Scientist: How does a small helical binder grip a surface where hydrophobic side chains lie among both acids and bases? It has to cover the greasy parts without stranding charges away from water. That is the problem posed by our target, an archaeal TIGR00270 family protein.

The target sequence is: MNCEICGREIAKEPVSVKIEGTLMRVCRSCARLGEEVRSRTAPTSGAGPSRRPVHTGGSEKTIDVVEGYDRLIRREREKLGLTQEQLGAKINEKGSVIARLESGHMKPDIKTARKLERLFRVRILEELEE

The starting minibinder, 73 residues long, is: RLRFRRYRRRLNELQWRFYRFLREYGDLDDDELDRMFDRMWEIRRRLRDDDEDTYREARREMFRVFRRFLRRQ

Folding the sequences together gives this model.
Amino acid sequence: MNCEICGREIAKEPVSVKIEGTLMRVCRSCARLGEEVRSRTAPTSGAGPSRRPVHTGGSEKTIDVVEGYDRLIRREREKLGLTQEQLGAKINEKGSVIARLESGHMKPDIKTARKLERLFRVRILEELEE
Amino acid sequence: RLRFRRYRRRLNELQWRFYRFLREYGDLDDDELDRMFDRMWEIRRRLRDDDEDTYREARREMFRVFRRFLRRQ
Repeated sequence: MNCEICGREIAKEPVSVKIEGTLMRVCRSCARLGEEVRSRTAPTSGAGPSRRPVHTGGSEKTIDVVEGYDRLIRREREKLGLTQEQLGAKINEKGSVIARLESGHMKPDIKTARKLERLFRVRILEELEE
Repeated sequence: RLRFRRYRRRLNELQWRFYRFLREYGDLDDDELDRMFDRMWEIRRRLRDDDEDTYREARREMFRVFRRFLRRQ
């Protein structure tokens, strides 16, 4: 079969990955885009019900970035006296990324937002109710 | 509304996953990465509705852009 992401033929067993709520079958290289999920069909042995009700939270993440994040990031950067390049270096991002975040042409993901929250000691992520 | 923000958030996370993947495993320079990001932002900006059909179409287009940059190795 062919990788659902890159289109290359998969010589060995395809990897099932979950990418932003979608399950895809991909090559080993593309599997790094998401979380690997390995679900075998029913085992050939007559194993009894092995699934126990394991609840790990269950709900998808309801966290998102606050409105006005662009002005917030600029304000906090300026308070620390940092250039966009210097801020980028502190969170392992390019200055052009910081510039895009501050202009609203780019929205931070959760990982980036958490790095900024730690650095600025302000809230950038909020929980969405219901 | 929660449904309205859910699909937009997923597309934003996807764009960052593509960016990080290409930064680490793609043989792209900084200008190419910036162009990839701009292309995906344009796709997302055009899709104002946050429903499943709009999400699926945007996701499909973003994968097409990702594959083009991936093939430029």

Colleague: We can take it mutant by mutant, comparing each with the parent sequence, meaning the best design up to that point. All the structures and binding effects here are predicted by computation, and none is measured in a laboratory.

Scientist: What does Trp16Val do in the binder's first helix?

Colleague: By the model, it makes binding far less likely. Trp16 rests against the target's Val97, Met106, Pro108, Asp109 and Thr112 and hydrogen-bonds to the Lys107 backbone. The mutant has no reliable placement, probably because valine is too small to fill that space and its side chain cannot donate a hydrogen bond.

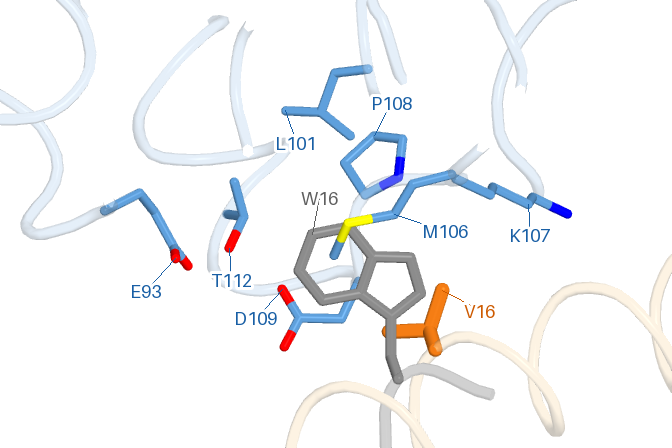
Trp16Val, with the old side chain in gray, the new one in orange, and target residues including Met106, Lys107 and Pro108 in blue. Here and below, any dashes link polar atoms that lie close in one sampled model; the text goes by what most predictions agree on, which may be fewer bonds.

Scientist: And Trp41Tyr, in the second helix?

Colleague: The predicted chance of binding is about the same. Either ring lies against the target's His105, so a smaller aromatic seems sufficient. The parent sequence keeps tryptophan.

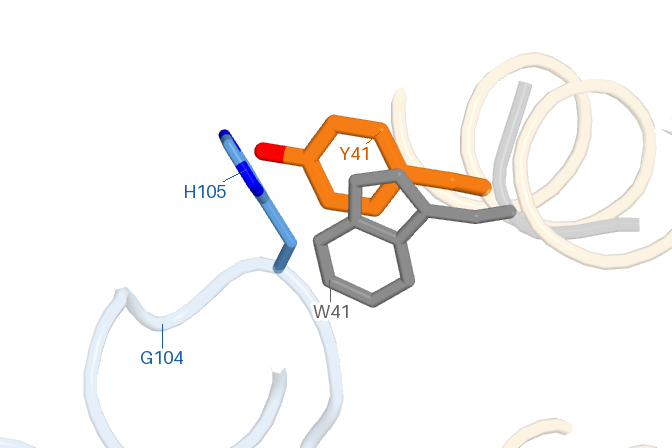
Trp41Tyr beside target residues Gly104 and His105.

Scientist: What about the loop mutation Tyr25Phe?

Colleague: The model sees little difference. Removing the hydroxyl costs a hydrogen bond to the target's Arg32, but the ring still touches that arginine, suggesting the bond adds little.

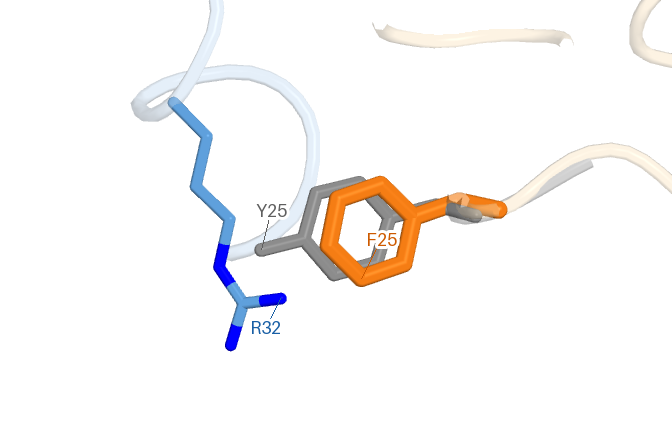
Tyr25Phe with target residue Arg32.

Scientist: How does Leu14Lys fare in the first helix?

Colleague: This mutant is far less likely to bind, by the model. Leucine touches the target's Glu20, so lysine might seem a natural partner, yet no dependable complex emerges. That contact alone doesn't explain the loss.

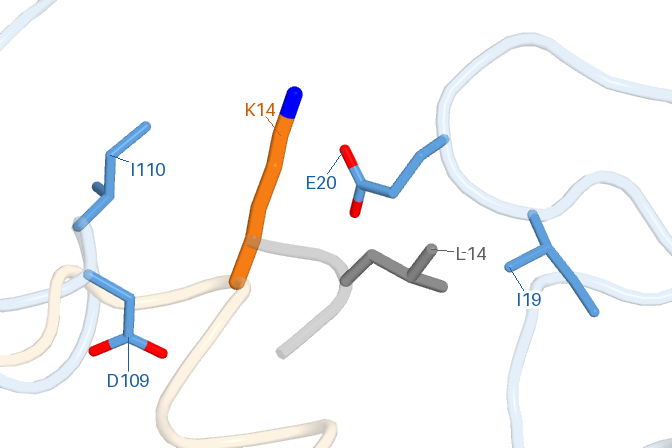
Leu14Lys laid onto the parent's pose, near target residues Ile19, Glu20, Asp109 and Ile110.

Scientist: What happens with Asp38Trp in the second helix?

Colleague: Binding becomes much less likely in the prediction. Aspartate forms a salt bridge with the target's Arg100, whereas tryptophan leans on His105. The binder's Trp16 also loses touch with the target's Thr112. The missing charge, the added bulk or both could be responsible.

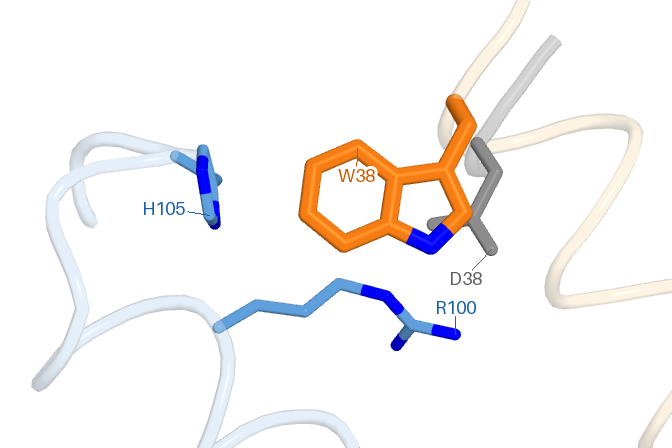
Asp38Trp with target residues Arg100 and His105.

Scientist: And Tyr19Gln, in the first helix?

Colleague: It is about as likely to bind, by the model. Tyrosine meets the target's Val97, while glutamine meets Met106, and the binder's Phe37 picks up the target's Arg100. These gains may offset the losses, which include a backbone hydrogen bond from binder Asp30 to target Lys94.

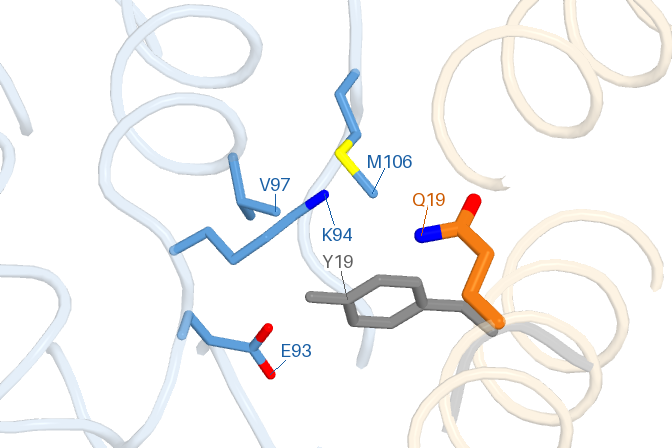
Tyr19Gln among target residues Glu93, Lys94, Val97 and Met106.

Scientist: What does Trp16Lys give?

Colleague: A large drop in the predicted likelihood of binding, with no trustworthy docked arrangement. Lysine is long and can donate hydrogen bonds, but a flexible, charged chain is presumably a poor substitute for a flat ring against the target's Val97, Met106 and Pro108.

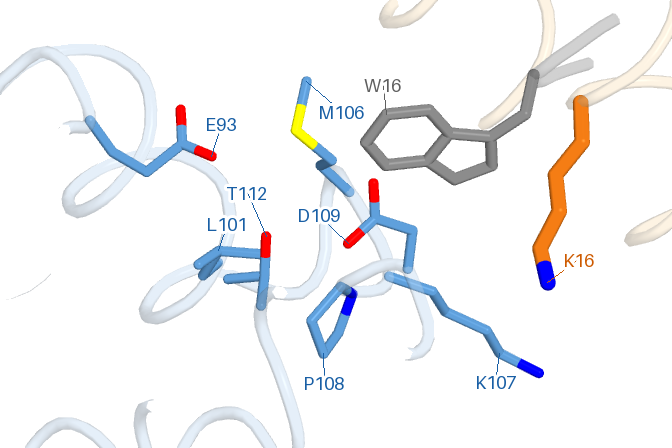
Trp16Lys with target residues including Met106, Pro108 and Asp109.

Scientist: How about Leu2Tyr, in the loop at the binder's start?

Colleague: The modelled outlook hardly moves. Leucine touches the target's Leu128 and Glu130, while tyrosine finds no lasting partner. Elsewhere, binder Arg9 trades a hydrogen bond to the target's Ile63 backbone for a salt bridge with Asp64.

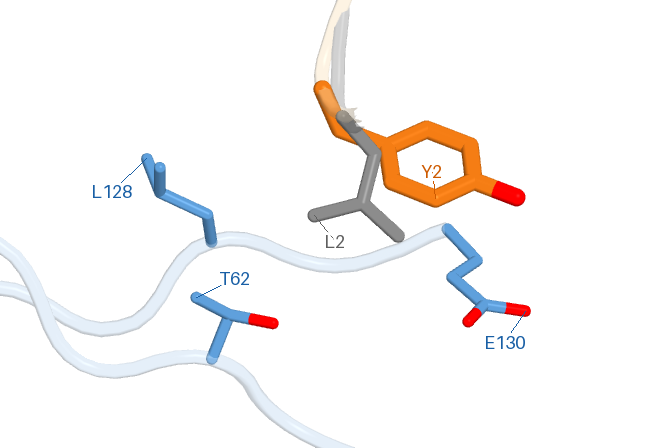
Leu2Tyr with target residues Thr62, Leu128 and Glu130.

Scientist: And Leu2Ile?

Colleague: Binding is neither more nor less likely to any real degree, by the model. Isoleucine only grazes the target's Leu128, Glu129 and Glu130. Both replacements loosen this contact without penalty, so it probably contributes little.

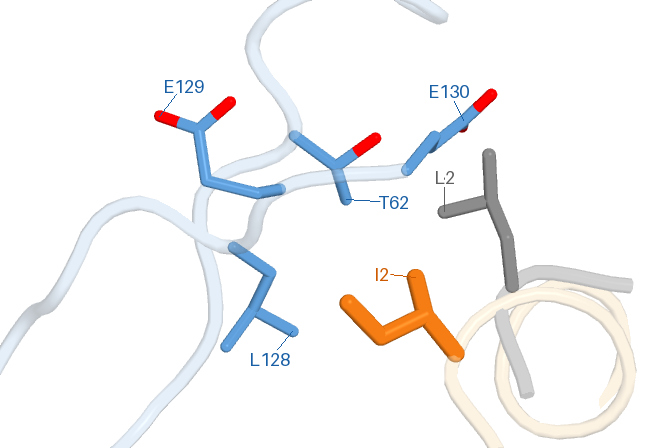
Leu2Ile near target residues Leu128, Glu129 and Glu130.

Scientist: What comes of Arg10His in the first helix?

Colleague: The prediction stays level. A salt bridge to the target's Glu60 gives way to a hydrogen bond with Glu20. That bridge also disappears in the other neutral mutants so far, so it looks dispensable.

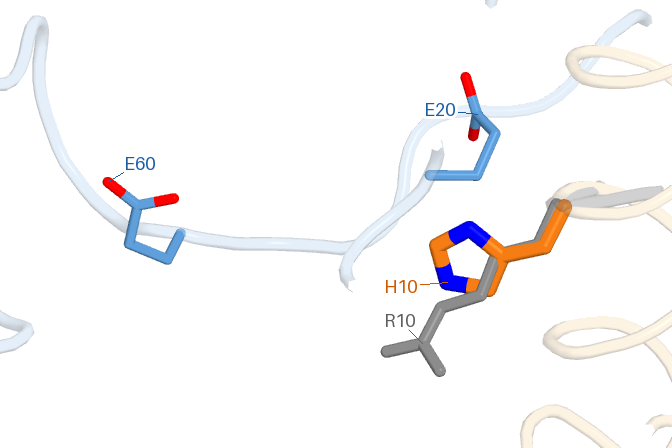
Arg10His with target residues Glu20 and Glu60.

Scientist: And Phe37Lys, in the second helix?

Colleague: The model finds it far less likely to bind. Phenylalanine lies against the target's Met106, a good pairing of aromatic ring and greasy, sulfur-bearing chain. With lysine, the binder's position becomes uncertain, perhaps because burying a charge there is costly.

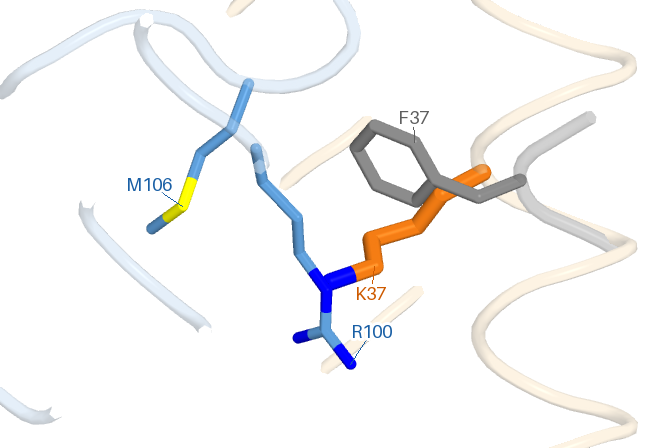
Phe37Lys beside target residues Arg100 and Met106.

Scientist: What does Arg23Glu do in the first helix?

Colleague: It makes binding more likely, by the model, and this mutant becomes the parent sequence. The local contacts don't explain it, since a salt bridge with the target's Glu93 turns into a meeting of like charges. The benefit may arise elsewhere: the backbones of binder Leu28 and Asp34 gain hydrogen bonds to target Lys94 and Arg100, respectively, and binder Phe37 reaches target Val97.

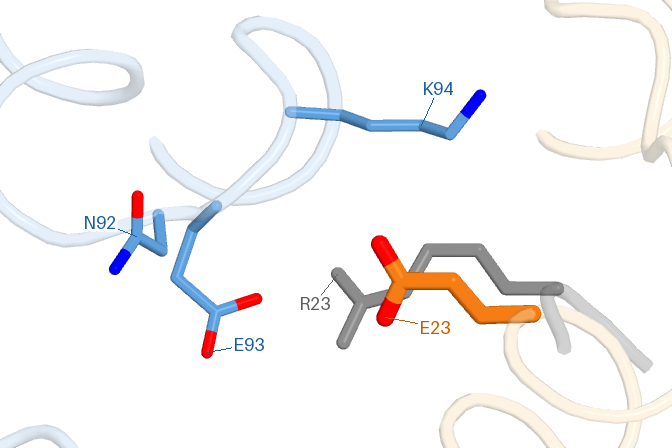
Arg23Glu with target residues Asn92, Glu93 and Lys94.

Scientist: On that parent sequence, how does Trp16Tyr fare?

Colleague: It is far less likely to bind, according to the model. Tyrosine keeps tryptophan's neighbors and hydrogen-bonds to the target's Glu93 and Thr112. However, both it and binder Asn12 lack the earlier bonds to the target's Lys107 backbone, and binder Arg20 loses its salt bridge to target Asp109. Taken with valine and lysine, this suggests that the site needs tryptophan's particular shape and hydrogen-bond geometry.

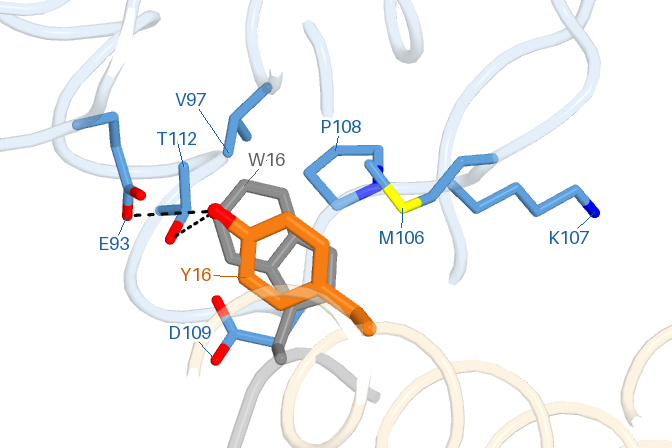
Trp16Tyr among target residues including Glu93, Val97, Lys107 and Thr112.

Scientist: What about Arg67Phe, in the third helix?

Colleague: The predicted likelihood of binding rises, and the mutation joins Arg23Glu in the parent sequence. Arginine touches the target's Ile5 and hydrogen-bonds to its backbone. Phenylalanine gives up that bond but covers Ile5, Ile19 and Met24, a hydrophobic patch that plausibly suits a ring better than a charge. Farther away, binder Tyr19 gains contact with target Lys94, though binder Arg17 loses its salt bridge with target Glu20.

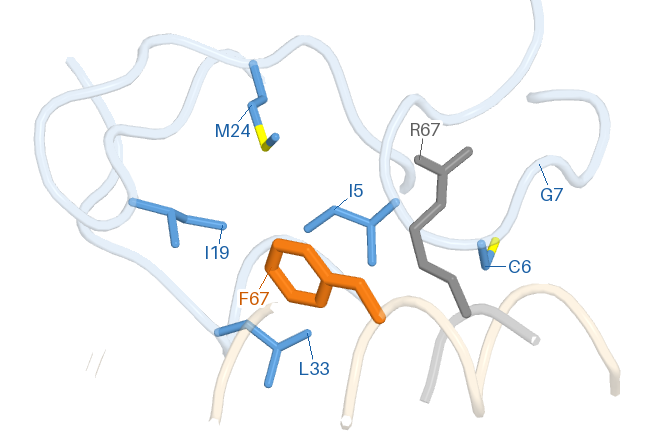
Arg67Phe with target residues including Ile5, Ile19 and Met24.

Scientist: And Asn12Glu, in the first helix?

Colleague: By the model, binding is now much less likely. Asparagine sits against the target's Lys107 and hydrogen-bonds to its backbone, while the mutant cannot be placed with confidence. Glutamate is longer and its side chain has no hydrogen to donate, which may matter more than any attraction to the lysine.

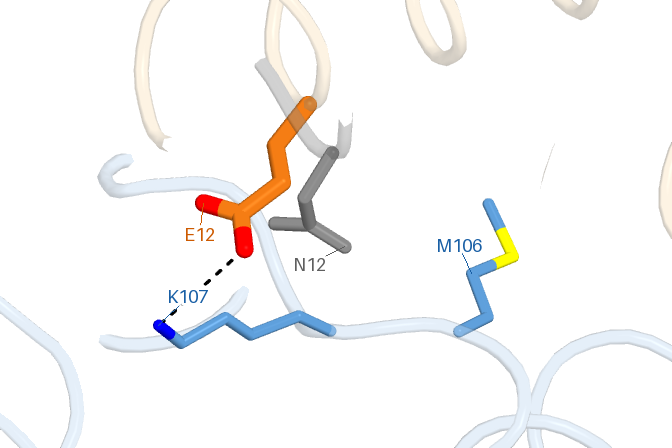
Asn12Glu beside target residues Met106 and Lys107.

Scientist: What follows from Arg59Ile in the third helix?

Colleague: A steep fall in the computed chance of binding. Arginine lies along the target's Glu20 and forms a salt bridge with it. Isoleucine touches Met24 instead, the binder shifts, and its Tyr19 leaves the target's Lys94. A hydrophobic contact apparently cannot replace what the arginine does here.

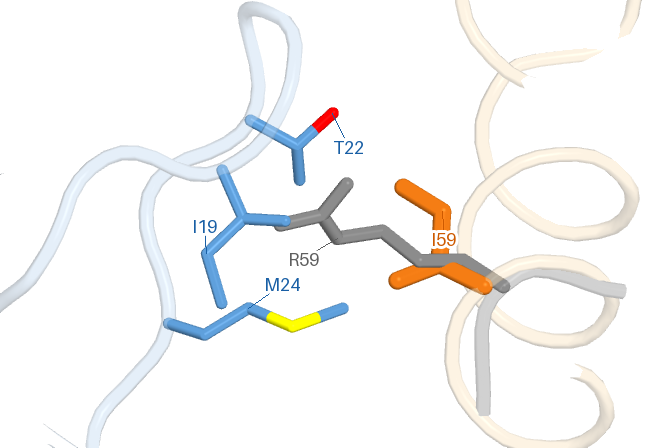
Arg59Ile, with the old binder laid onto the new pose, near target residues Ile19, Thr22 and Met24.

Scientist: And Phe63Tyr, in the same helix?

Colleague: The model rates it about as likely to bind. Both rings rest against the target's Ile19 and Glu20, so the hydroxyl seems tolerated without adding anything. Phenylalanine stays.

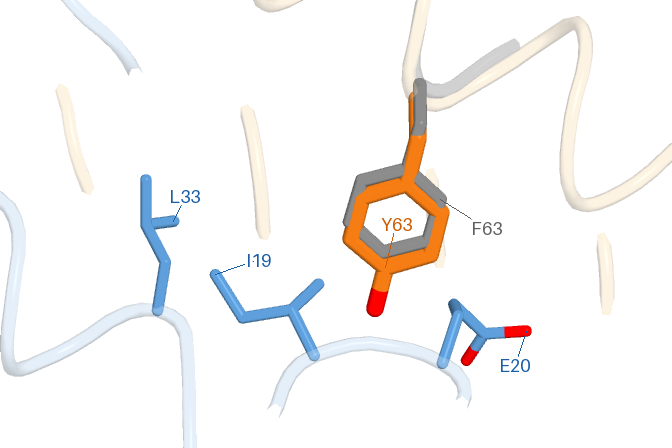
Phe63Tyr with target residues Ile19, Glu20 and Leu33.

Scientist: How does Phe37Leu turn out?

Colleague: It is less likely to bind, by the model. In this parent sequence, the ring spans the target's Ser96, Val97 and Arg100, whereas leucine meets Arg100 and Met106. Binder Tyr19 also loses hydrogen bonds to target Glu93 and Lys94. Being hydrophobic seems insufficient here, and the ring's breadth probably matters too.

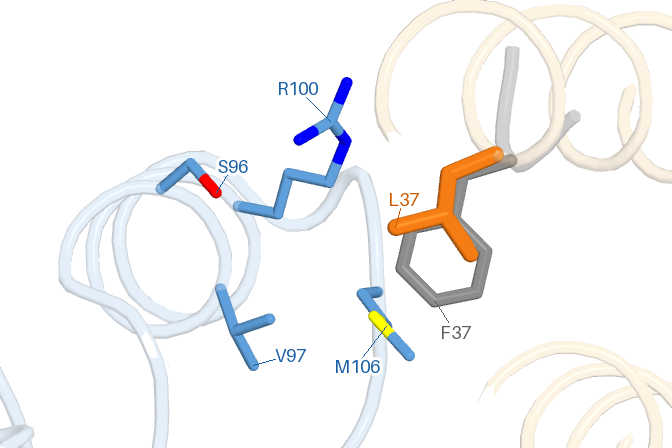
Phe37Leu among target residues Ser96, Val97, Arg100 and Met106.

Scientist: What about Arg44Ser, in the second helix?

Colleague: Binding is predicted to be far less likely. Arginine hydrogen-bonds to the backbone of the target's His105, while serine makes no persistent contact and the binder settles differently. Serine is presumably too short to span the gap.

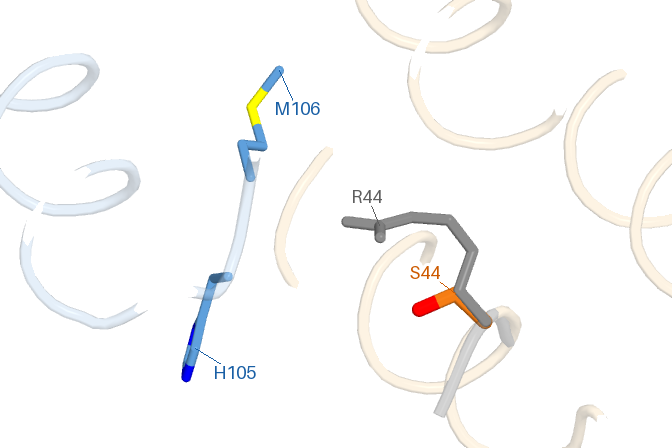
Arg44Ser with target residues His105 and Met106.

Scientist: Which design comes out best overall?

Colleague: The one carrying Arg23Glu + Arg67Phe. By the model, it is far more likely to bind than the starting design, and its interface is predicted with confidence.

Its sequence is: RLRFRRYRRRLNELQWRFYRFLEEYGDLDDDELDRMFDRMWEIRRRLRDDDEDTYREARREMFRVFFRFLRRQ

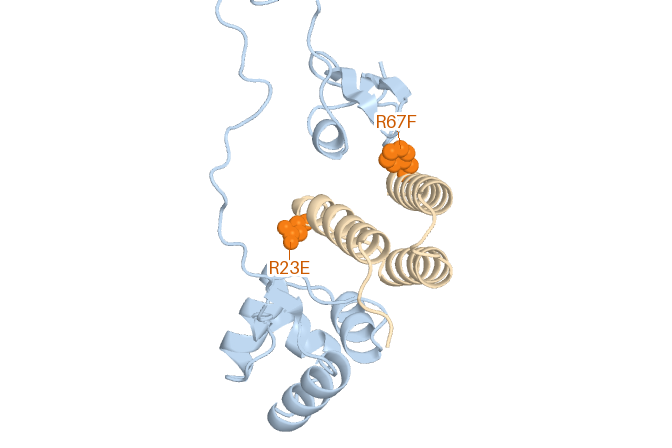
The whole final complex, with the target in pale blue, the binder in pale orange, and the Arg23Glu + Arg67Phe side chains as orange spheres.

Scientist: So what does this target want from a binder?

Colleague: The predictions favor aromatic rings fitted to its hydrophobic patches. Binder Trp16 belongs against the target's Val97, Met106 and Pro108, binder Phe37 against the target's Val97 and Arg100, and binder Phe67 over the target's Ile5, Ile19 and Met24.

Around those rings, they favor polar side chains of suitable reach. The binder's Asn12 and Arg44 hydrogen-bond to the target backbone at Lys107 and His105, while its Asp38 and Arg59 pair with the target's Arg100 and Glu20. Glutamate is preferred to arginine at binder position 23, a warning against judging by the nearest charge alone.

Binder positions 2, 10, 19, 25, 41 and 63 tolerate the substitutions tried. The predictions argue against replacing Trp16, even with tyrosine, shrinking Phe37, putting lysine at positions 14 or 37, or giving up the backbone hydrogen bonds at 12 and 44. They also disfavor trading the salt bridges at 38 and 59 for hydrophobic side chains.